The target was a phosphoribosyltransferase domain-containing protein from Pseudoalteromonas.

Target sequence: MSLARALTHTLFPCYCPCCHSPVDVQGICAPCLSALPLFAPGQGNLLLRADIQAQFNLPCCDGLIACGWYRGMLKRWLCELKLRQRSHAACLLRQVIAHQWQCYCAEQIIDVDAAILIPLPRHRLITRGFNQVMQTWGRVIETQLTILPVLSKHMTPAQQSLNRRARLKNQAQAFRLEGDLTGRQILLVDDVITTGATINAAAQLCRRAGAAQIWACATCLTPY

Starting minibinder sequence: QPYKISKEAFKEILDLDDDELEILFEGVGDYIKENPEKFPDAIGLSIKNFDENDPEINEKFVKAFISMFKEEYGWDEEDIEEIFER

Predicted structure:
Amino acid sequence: MSLARALTHTLFPCYCPCCHSPVDVQGICAPCLSALPLFAPGQGNLLLRADIQAQFNLPCCDGLIACGWYRGMLKRWLCELKLRQRSHAACLLRQVIAHQWQCYCAEQIIDVDAAILIPLPRHRLITRGFNQVMQTWGRVIETQLTILPVLSKHMTPAQQSLNRRARLKNQAQAFRLEGDLTGRQILLVDDVITTGATINAAAQLCRRAGAAQIWACATCLTPY
Amino acid sequence: QPYKISKEAFKEILDLDDDELEILFEGVGDYIKENPEKFPDAIGLSIKNFDENDPEINEKFVKAFISMFKEEYGWDEEDIEEIFER
Repeated sequence: MSLARALTHTLFPCYCPCCHSPVDVQGICAPCLSALPLFAPGQGNLLLRADIQAQFNLPCCDGLIACGWYRGMLKRWLCELKLRQRSHAACLLRQVIAHQWQCYCAEQIIDVDAAILIPLPRHRLITRGFNQVMQTWGRVIETQLTILPVLSKHMTPAQQSLNRRARLKNQAQAFRLEGDLTGRQILLVDDVITTGATINAAAQLCRRAGAAQIWACATCLTPY
Repeated sequence: QPYKISKEAFKEILDLDDDELEILFEGVGDYIKENPEKFPDAIGLSIKNFDENDPEINEKFVKAFISMFKEEYGWDEEDIEEIFER
């Protein structure tokens, strides 16, 4: 630790937001990061793993990256953000995402030129106007990638015929994509991938709009 | 008829697993602590003391959840009527 850094820590100390241990640089400490169920970035494209291929169906995607498994503290922070809009949870998730994203970029695993964020349902446990993906991935990647506002959610004719309770239970995602993605290499971003059905439906629209490459990206994959 | 919470109905309608339901109940517990003047007889409520067959306990949770959903989630009366049993 340099003399200048030591003086800064004396006057303006930094602490891990998870365990409150002193840290040299603001952010989650290495022990707390190592306790998270993270994927190692050196594994590259997760679609090449047999266990991932067996569980997730992403035929319209060329690759998959994610931060970790949907359990433990990652699951808790995602739920707290989704259910209570907790700014602390968003901050923690952004730090994990920034760490993992920097690793993927440093390894030159992913070559994308734009991002599209999956719109979230407005009537579930998410307050109207709040997009969890924008508050996490969006805030991390917006300095490096253009986020294209081309994907929206709409109600299908079949969904329009349902009463309100049936619409709340209906998990089928219908998307509309407006724009031309010819030759684009797209990062398609969601918070949690369970089976891949939702993100693959969006990927299919991106492919029809001319996308040359589509990488699925999430904070978490649901464990088997 | 007063509204009633069923854990299984909440899980089905809100599409939650057991861990996520527990986090939701912790969230309403936090909301009660943040608003003690609104819920003076609900201090210490958690999923661990939730008994959906106890009318007094159920009513306390219903009042807190409805208030939280309206104030923090922006739900209207129609949303409330769709989620809670009578």

All structures and binding outcomes described here were computed predictions, not measurements.

## Trial 1: Glu26, Asp30 and Glu78

The predicted outcome of changing the binder's Glu26 to Asp, Asp30 to Pro and Glu78 to Phe was a loss of binding. Asp26 kept the salt bridge to target Arg76, but Pro30 lost the one to Arg86 and may have distorted helix 2. In helix 4, Phe78 lay against target Arg164 and Arg165 without glutamate's charge pairing. No single replacement could be blamed, and the starting design remained the parent sequence, the best so far and the basis for the next trial.

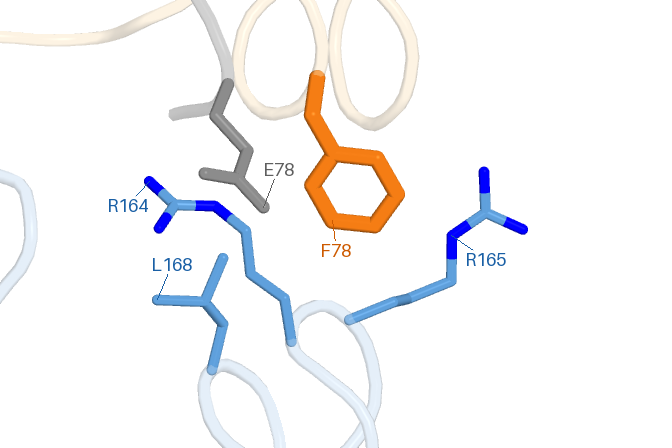
Glu78 to Phe, with the old side chain in gray, the new in orange, and target Arg164, Arg165 and Leu168 in blue. These views use one predicted model apiece and draw its polar contacts as dashes; the text goes by what most predictions agree on, which may be fewer bonds.

## Trial 2: Asp19

When the binder carried Asp19 to Glu, its predicted affinity rose. Either acid at this helix 2 position touched target Lys75 and formed a salt bridge with it. The longer side chain may have let the binder settle differently: its Ile13 gained contact with target Leu168, and its Leu16 moved from target Leu125 to Leu83. Glu19 entered the parent sequence.

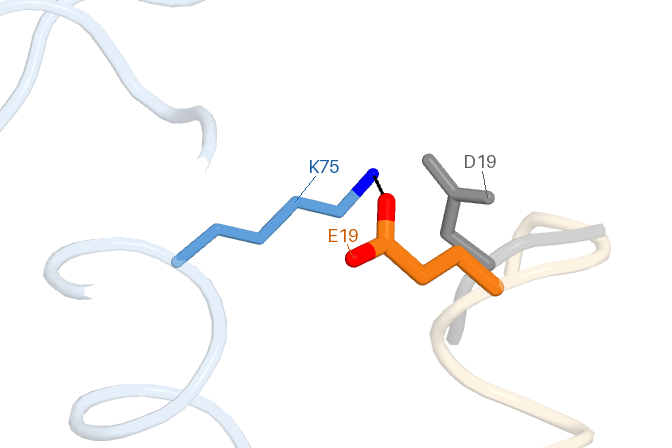
Asp19 to Glu beside target Lys75.

## Trial 3: Asp17, Glu26 and Tyr73

Binding was modelled for Asp17 to Lys, Glu26 to Arg and Tyr73 to Asn together, and the result was a large loss relative to the parent sequence. The variant could not be placed reliably on the target and was dropped. The old acids had paired with target Lys75 and Arg76, while Tyr73 had rested on target Leu83 and Leu125. Charge repulsion and the missing ring were both plausible causes.

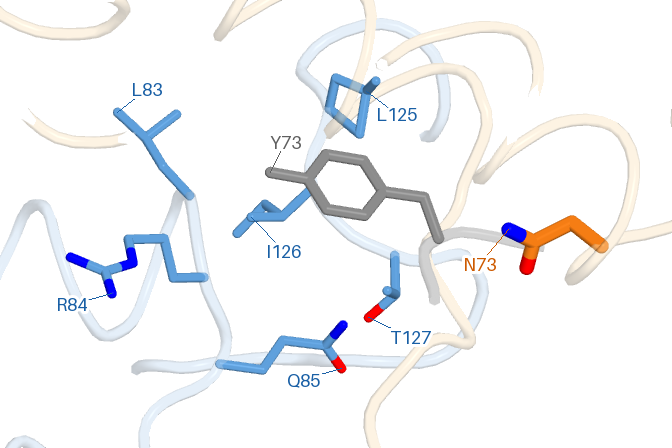
Tyr73 to Asn, laid onto the parent's pose, near target Leu83, Gln85 and Leu125.

## Trial 4: Glu72

One replacement was made in helix 3, Glu72 to Lys, and predicted binding stayed about the same. A hydrogen bond from this residue's backbone switched from target Gln85 to Thr127. Neither side chain formed a salt bridge with the target, perhaps explaining why reversing the charge mattered little. The parent sequence kept Glu72.

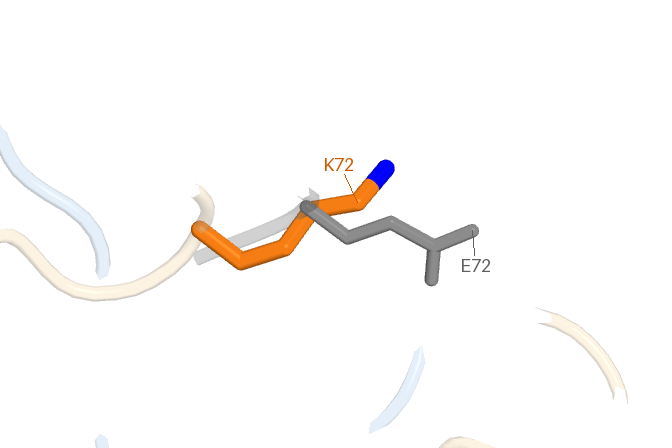
Glu72 to Lys, with no target residue near enough to be drawn.

## Trial 5: Glu72, Asp79 and Glu82

With Glu72 to Lys, Asp79 to Gln and Glu82 to Ala, the binder's predicted hold on the target tightened. Lys72 hydrogen-bonded to target Gln85, touched Thr127 and made a backbone-to-backbone bond with Arg128. Gln79 traded a salt bridge with target Arg128 for contact with Leu168, which Ala82 also reached while staying against Arg164.

Uncharged side chains plausibly suited that leucine better. Since Lys72 alone had changed little, the helix 4 pair probably contributed, independently or together with it. All three replacements joined the parent sequence.

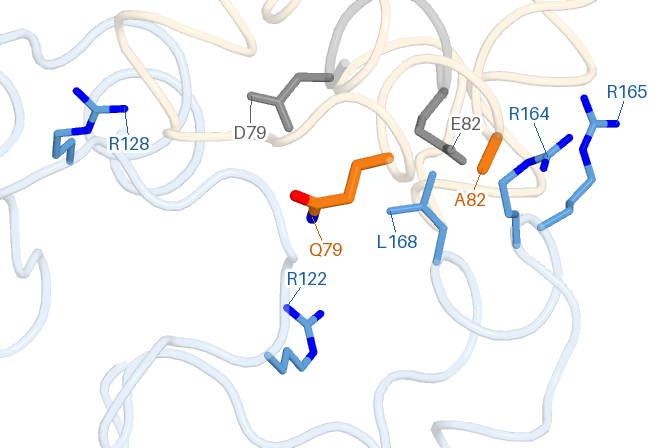
Glu82 to Ala and Asp79 to Gln, with target Arg128, Arg164, Arg165 and Leu168.

## Trial 6: Glu81

The outcome of Glu81 to Asp was no real change in computed binding. The shorter acid in helix 4 still touched target Arg164 but lost the salt bridge, while the backbone of binder Phe84 gained a hydrogen bond to target Arg165. The bridge may have been dispensable, or its loss offset. Glu81 was retained.

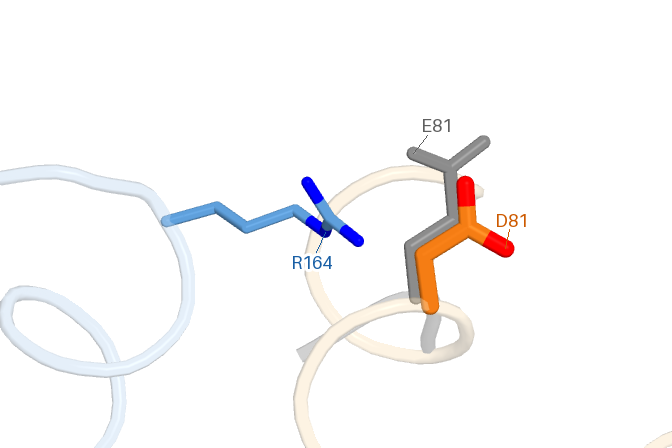
Glu81 to Asp next to target Arg164.

## Trial 7: Glu20, Lys72 and Glu78

When the binder carried Glu20 to Trp, Lys72 to Gln and Glu78 to Tyr, its expected affinity fell sharply. No trustworthy bound arrangement emerged. Glu20 had hydrogen-bonded to target Tyr70 and nestled against Lys75 and Cys79, where tryptophan may have been too bulky. Removing the charge that paired Glu78 with target Arg167, or disturbing the contacts of Lys72, could also have mattered. None of the replacements was kept.

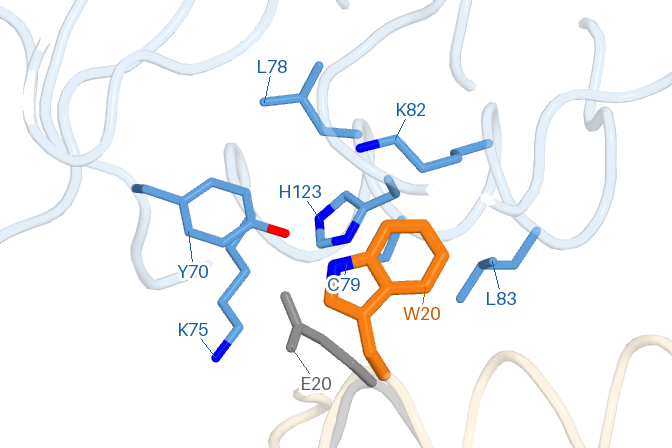
Glu20 to Trp, laid onto the parent's pose, among target Tyr70, Lys75, Cys79 and Leu83.

## Trial 8: Asp30

Binding was examined for the Asp30 to Phe variant, and the prediction was a loss relative to the parent sequence. Asp30 had by now paired with target Arg84. The ring lay against that arginine but could not form a salt bridge, and binder Glu26 also stopped packing there. Like the earlier proline variant, this suggested a preference for an acid, and Asp30 stayed.

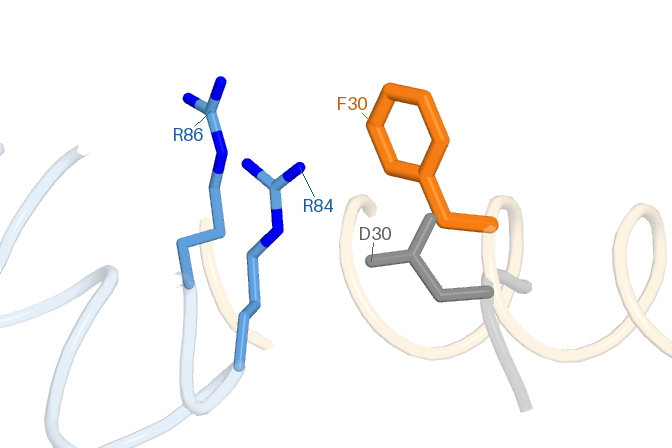
Asp30 to Phe with target Arg84 and Arg86.

## Trial 9: Ala9

A replacement was made in helix 1, Ala9 to Glu, and the outcome was a steep decline in predicted binding. Neither residue touched the target consistently, so direct contacts did not explain it. Elsewhere, binder Ile13 lost contact with target Lys169, and binder Ile23 and Leu24 with target Leu83, hinting at an indirect shift. The parent sequence was unchanged.

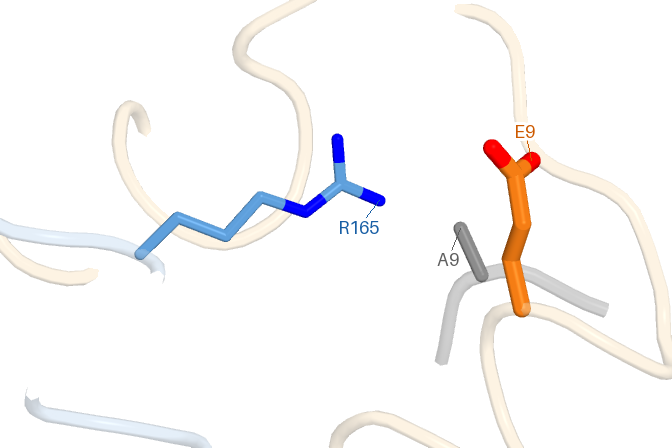
Ala9 to Glu, shown with target Arg165.

## Trial 10: Ser6, Tyr73 and Ile83

With Ser6 to Asp, Tyr73 to Phe and Ile83 to Met, the binder's modelled hold was essentially unchanged. Loop position 6 had no lasting target contact in either form. Phe73 preserved packing against target Leu125 and Ile126, and binder Met83 met target Leu168 as isoleucine had. Similar hydrophobic side chains apparently did similar work, and none of the three replacements was carried forward.

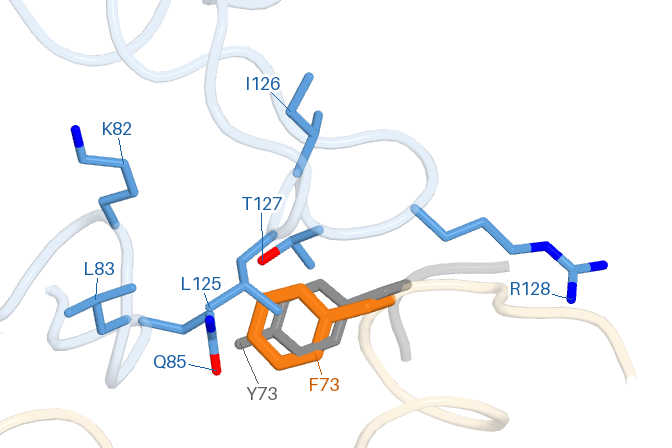
Tyr73 to Phe among target Leu83, Gln85, Leu125 and Ile126.

## Trial 11: Phe69

The outcome of Phe69 to Leu was a large loss of predicted binding. Phenylalanine in helix 3 had rested against target Leu125, which leucine only grazed. Binder Ile23 also lost contact with target Leu83, and binder Lys72 its hydrogen bond to target Gln85. The ring may therefore have supported the arrangement of the helices as well as touching the target. Phe69 was kept.

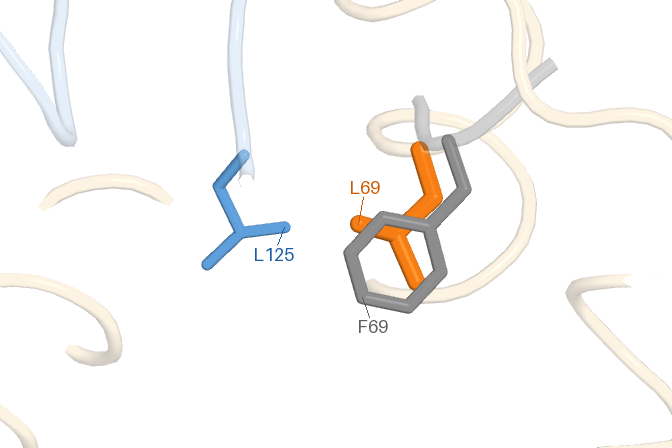
Phe69 to Leu beside target Leu125.

## Trial 12: Met68

When the binder carried Met68 to Tyr, its computed affinity rose. Methionine in helix 3 had made no persistent target contact, whereas tyrosine hydrogen-bonded to the backbone of target Leu83. Binder Leu16 and Tyr73 also gained packing against that leucine, although binder Leu24 lost it and Phe69 left target Leu125. A hydroxyl on a long, rigid side chain plausibly supplied a new anchor. Tyr68 joined the parent sequence.

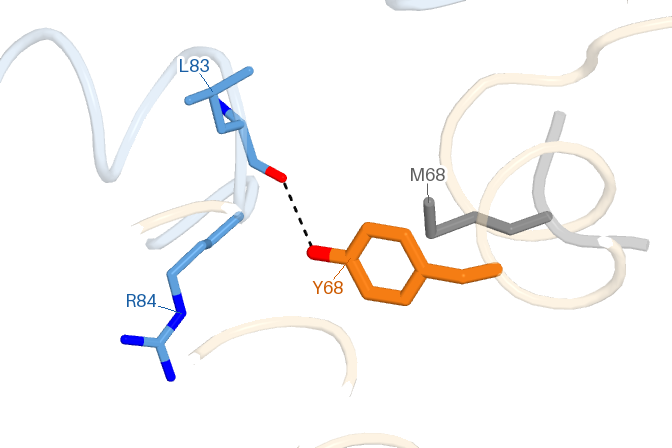
Met68 to Tyr with target Leu83 and Arg84.

## Trial 13: Tyr73

Binding was modelled for Tyr73 to Phe alone, and the result was approximate parity with the parent sequence. Removing the hydroxyl cost a hydrogen bond to the backbone of target Leu83, but the ring still lay against that residue and also reached Leu125. In line with trial 10, the ring seemed to matter more than its hydroxyl. Tyr73 remained.

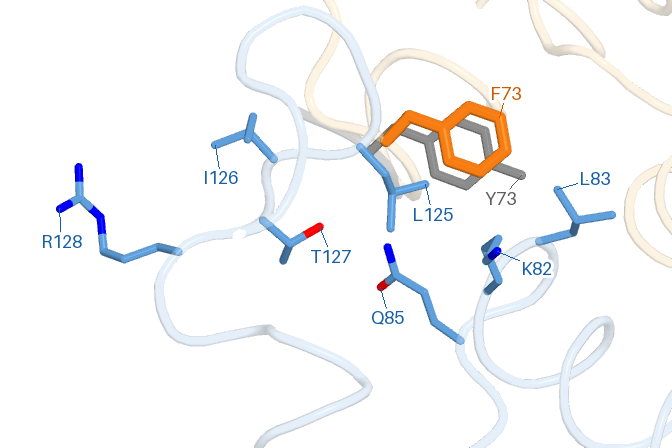
Tyr73 to Phe near target Lys82, Leu83 and Leu125.

## Trial 14: Ala9, Val62 and Ile83

The binder received Ala9 to Glu, Val62 to Ala and Ile83 to Met, and predicted binding showed no real change. Glu9 formed a salt bridge with target Arg165, Met83 made fuller contact with target Leu168, and position 62 in helix 3 still had no stable target partner. Glu9 had been very costly in trial 9, so its effect apparently depended on the accompanying replacements or the newly present Tyr68. The set was not adopted.

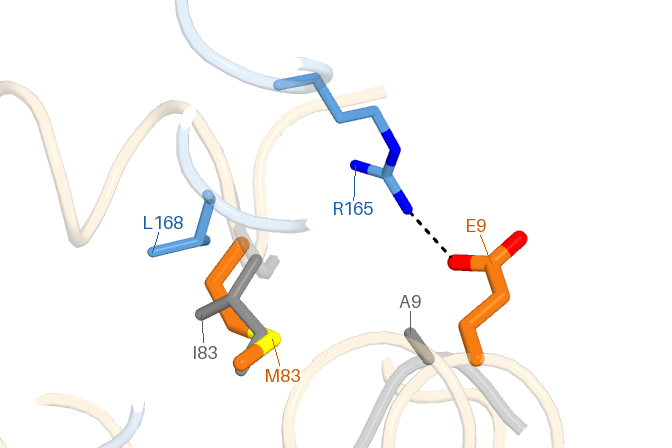
Ile83 to Met and Ala9 to Glu, with target Arg165 and Leu168.

## Trial 15: Tyr73

With Tyr73 to Lys, the binder's predicted hold loosened. Lysine hydrogen-bonded to the target backbone at Lys82, Leu83 and Leu125 and leaned on Leu125, but both this position and binder Leu16 lost their packing against target Leu83. The added bonds apparently did not make up for the ring, and a positive charge may have been unwelcome on so basic a surface. The parent sequence kept tyrosine.

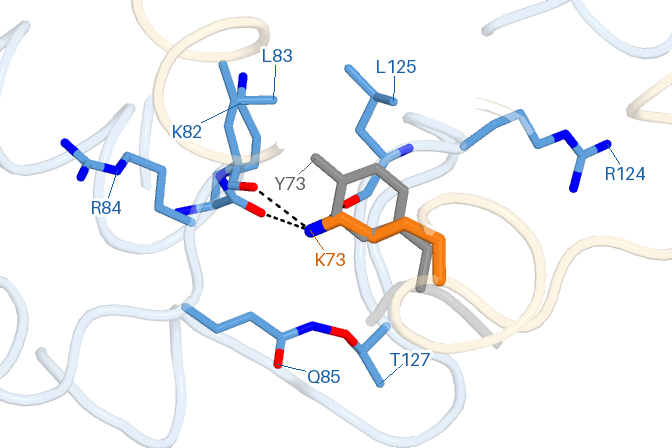
Tyr73 to Lys among target Lys82, Leu83, Arg124 and Leu125.

## Trial 16: Glu19

The outcome of Glu19 to Met was a loss of computed binding. Methionine lay along target Lys75 and Arg76 but could not keep the salt bridge to Lys75, and binder Glu20 also lost contact with that lysine. Taken with trial 2, this suggested that the position benefited from both negative charge and reach. Glu19 stayed.

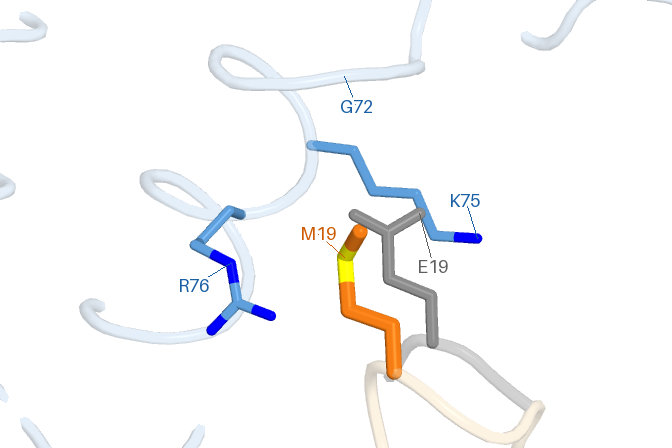
Glu19 to Met beside target Gly72, Lys75 and Arg76.

## The final design and the target's preferences

The best design came from trial 12 and was predicted to bind far better than the start. It carried Asp19 to Glu, Met68 to Tyr, Glu72 to Lys, Asp79 to Gln and Glu82 to Ala.

Final sequence: QPYKISKEAFKEILDLDDEELEILFEGVGDYIKENPEKFPDAIGLSIKNFDENDPEINEKFVKAFISYFKEKYGWDEEQIEAIFER

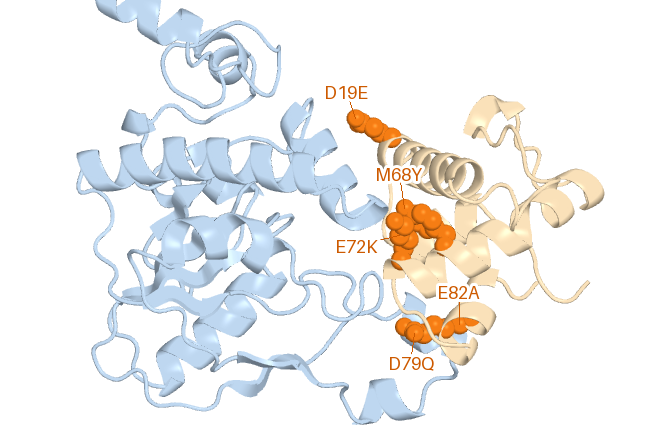
The final complex, with the target in pale blue, the binder in pale orange and side chains that differ from the start as orange spheres.

The predictions favored acids facing the target's basic residues. Binder Asp17 and Glu19 paired with target Lys75, Glu26 with Arg76 and Arg84, and Asp30 with Arg84, while binder Glu20 hydrogen-bonded to target Tyr70. Single replacements supported this preference at positions 19 and 30. Binder Glu12, Glu78 and Glu81 engaged a second basic patch, at target Lys169, Arg167 and Arg164 respectively.

Alongside these charges, the favored design placed hydrophobic Ile23 against target Cys79, Leu16 against target Leu83, and Ile13 and Ala82 against target Leu168. Uncharged residues at binder positions 79 and 82 were favored, though tested only together with Lys72. In helix 3, the predictions preferred aromatics: tyrosine at 68 to reach the target backbone, phenylalanine at 69, and either ring at 73.

They argued against nonpolar replacements for the acids at 19 and 30, leucine at 69, lysine at 73 and, in at least one setting, glutamate at 9. Positive charges at 17 and 26, tryptophan at 20 and aromatics at 78 also warranted caution, although each was disfavored only in combination with other replacements.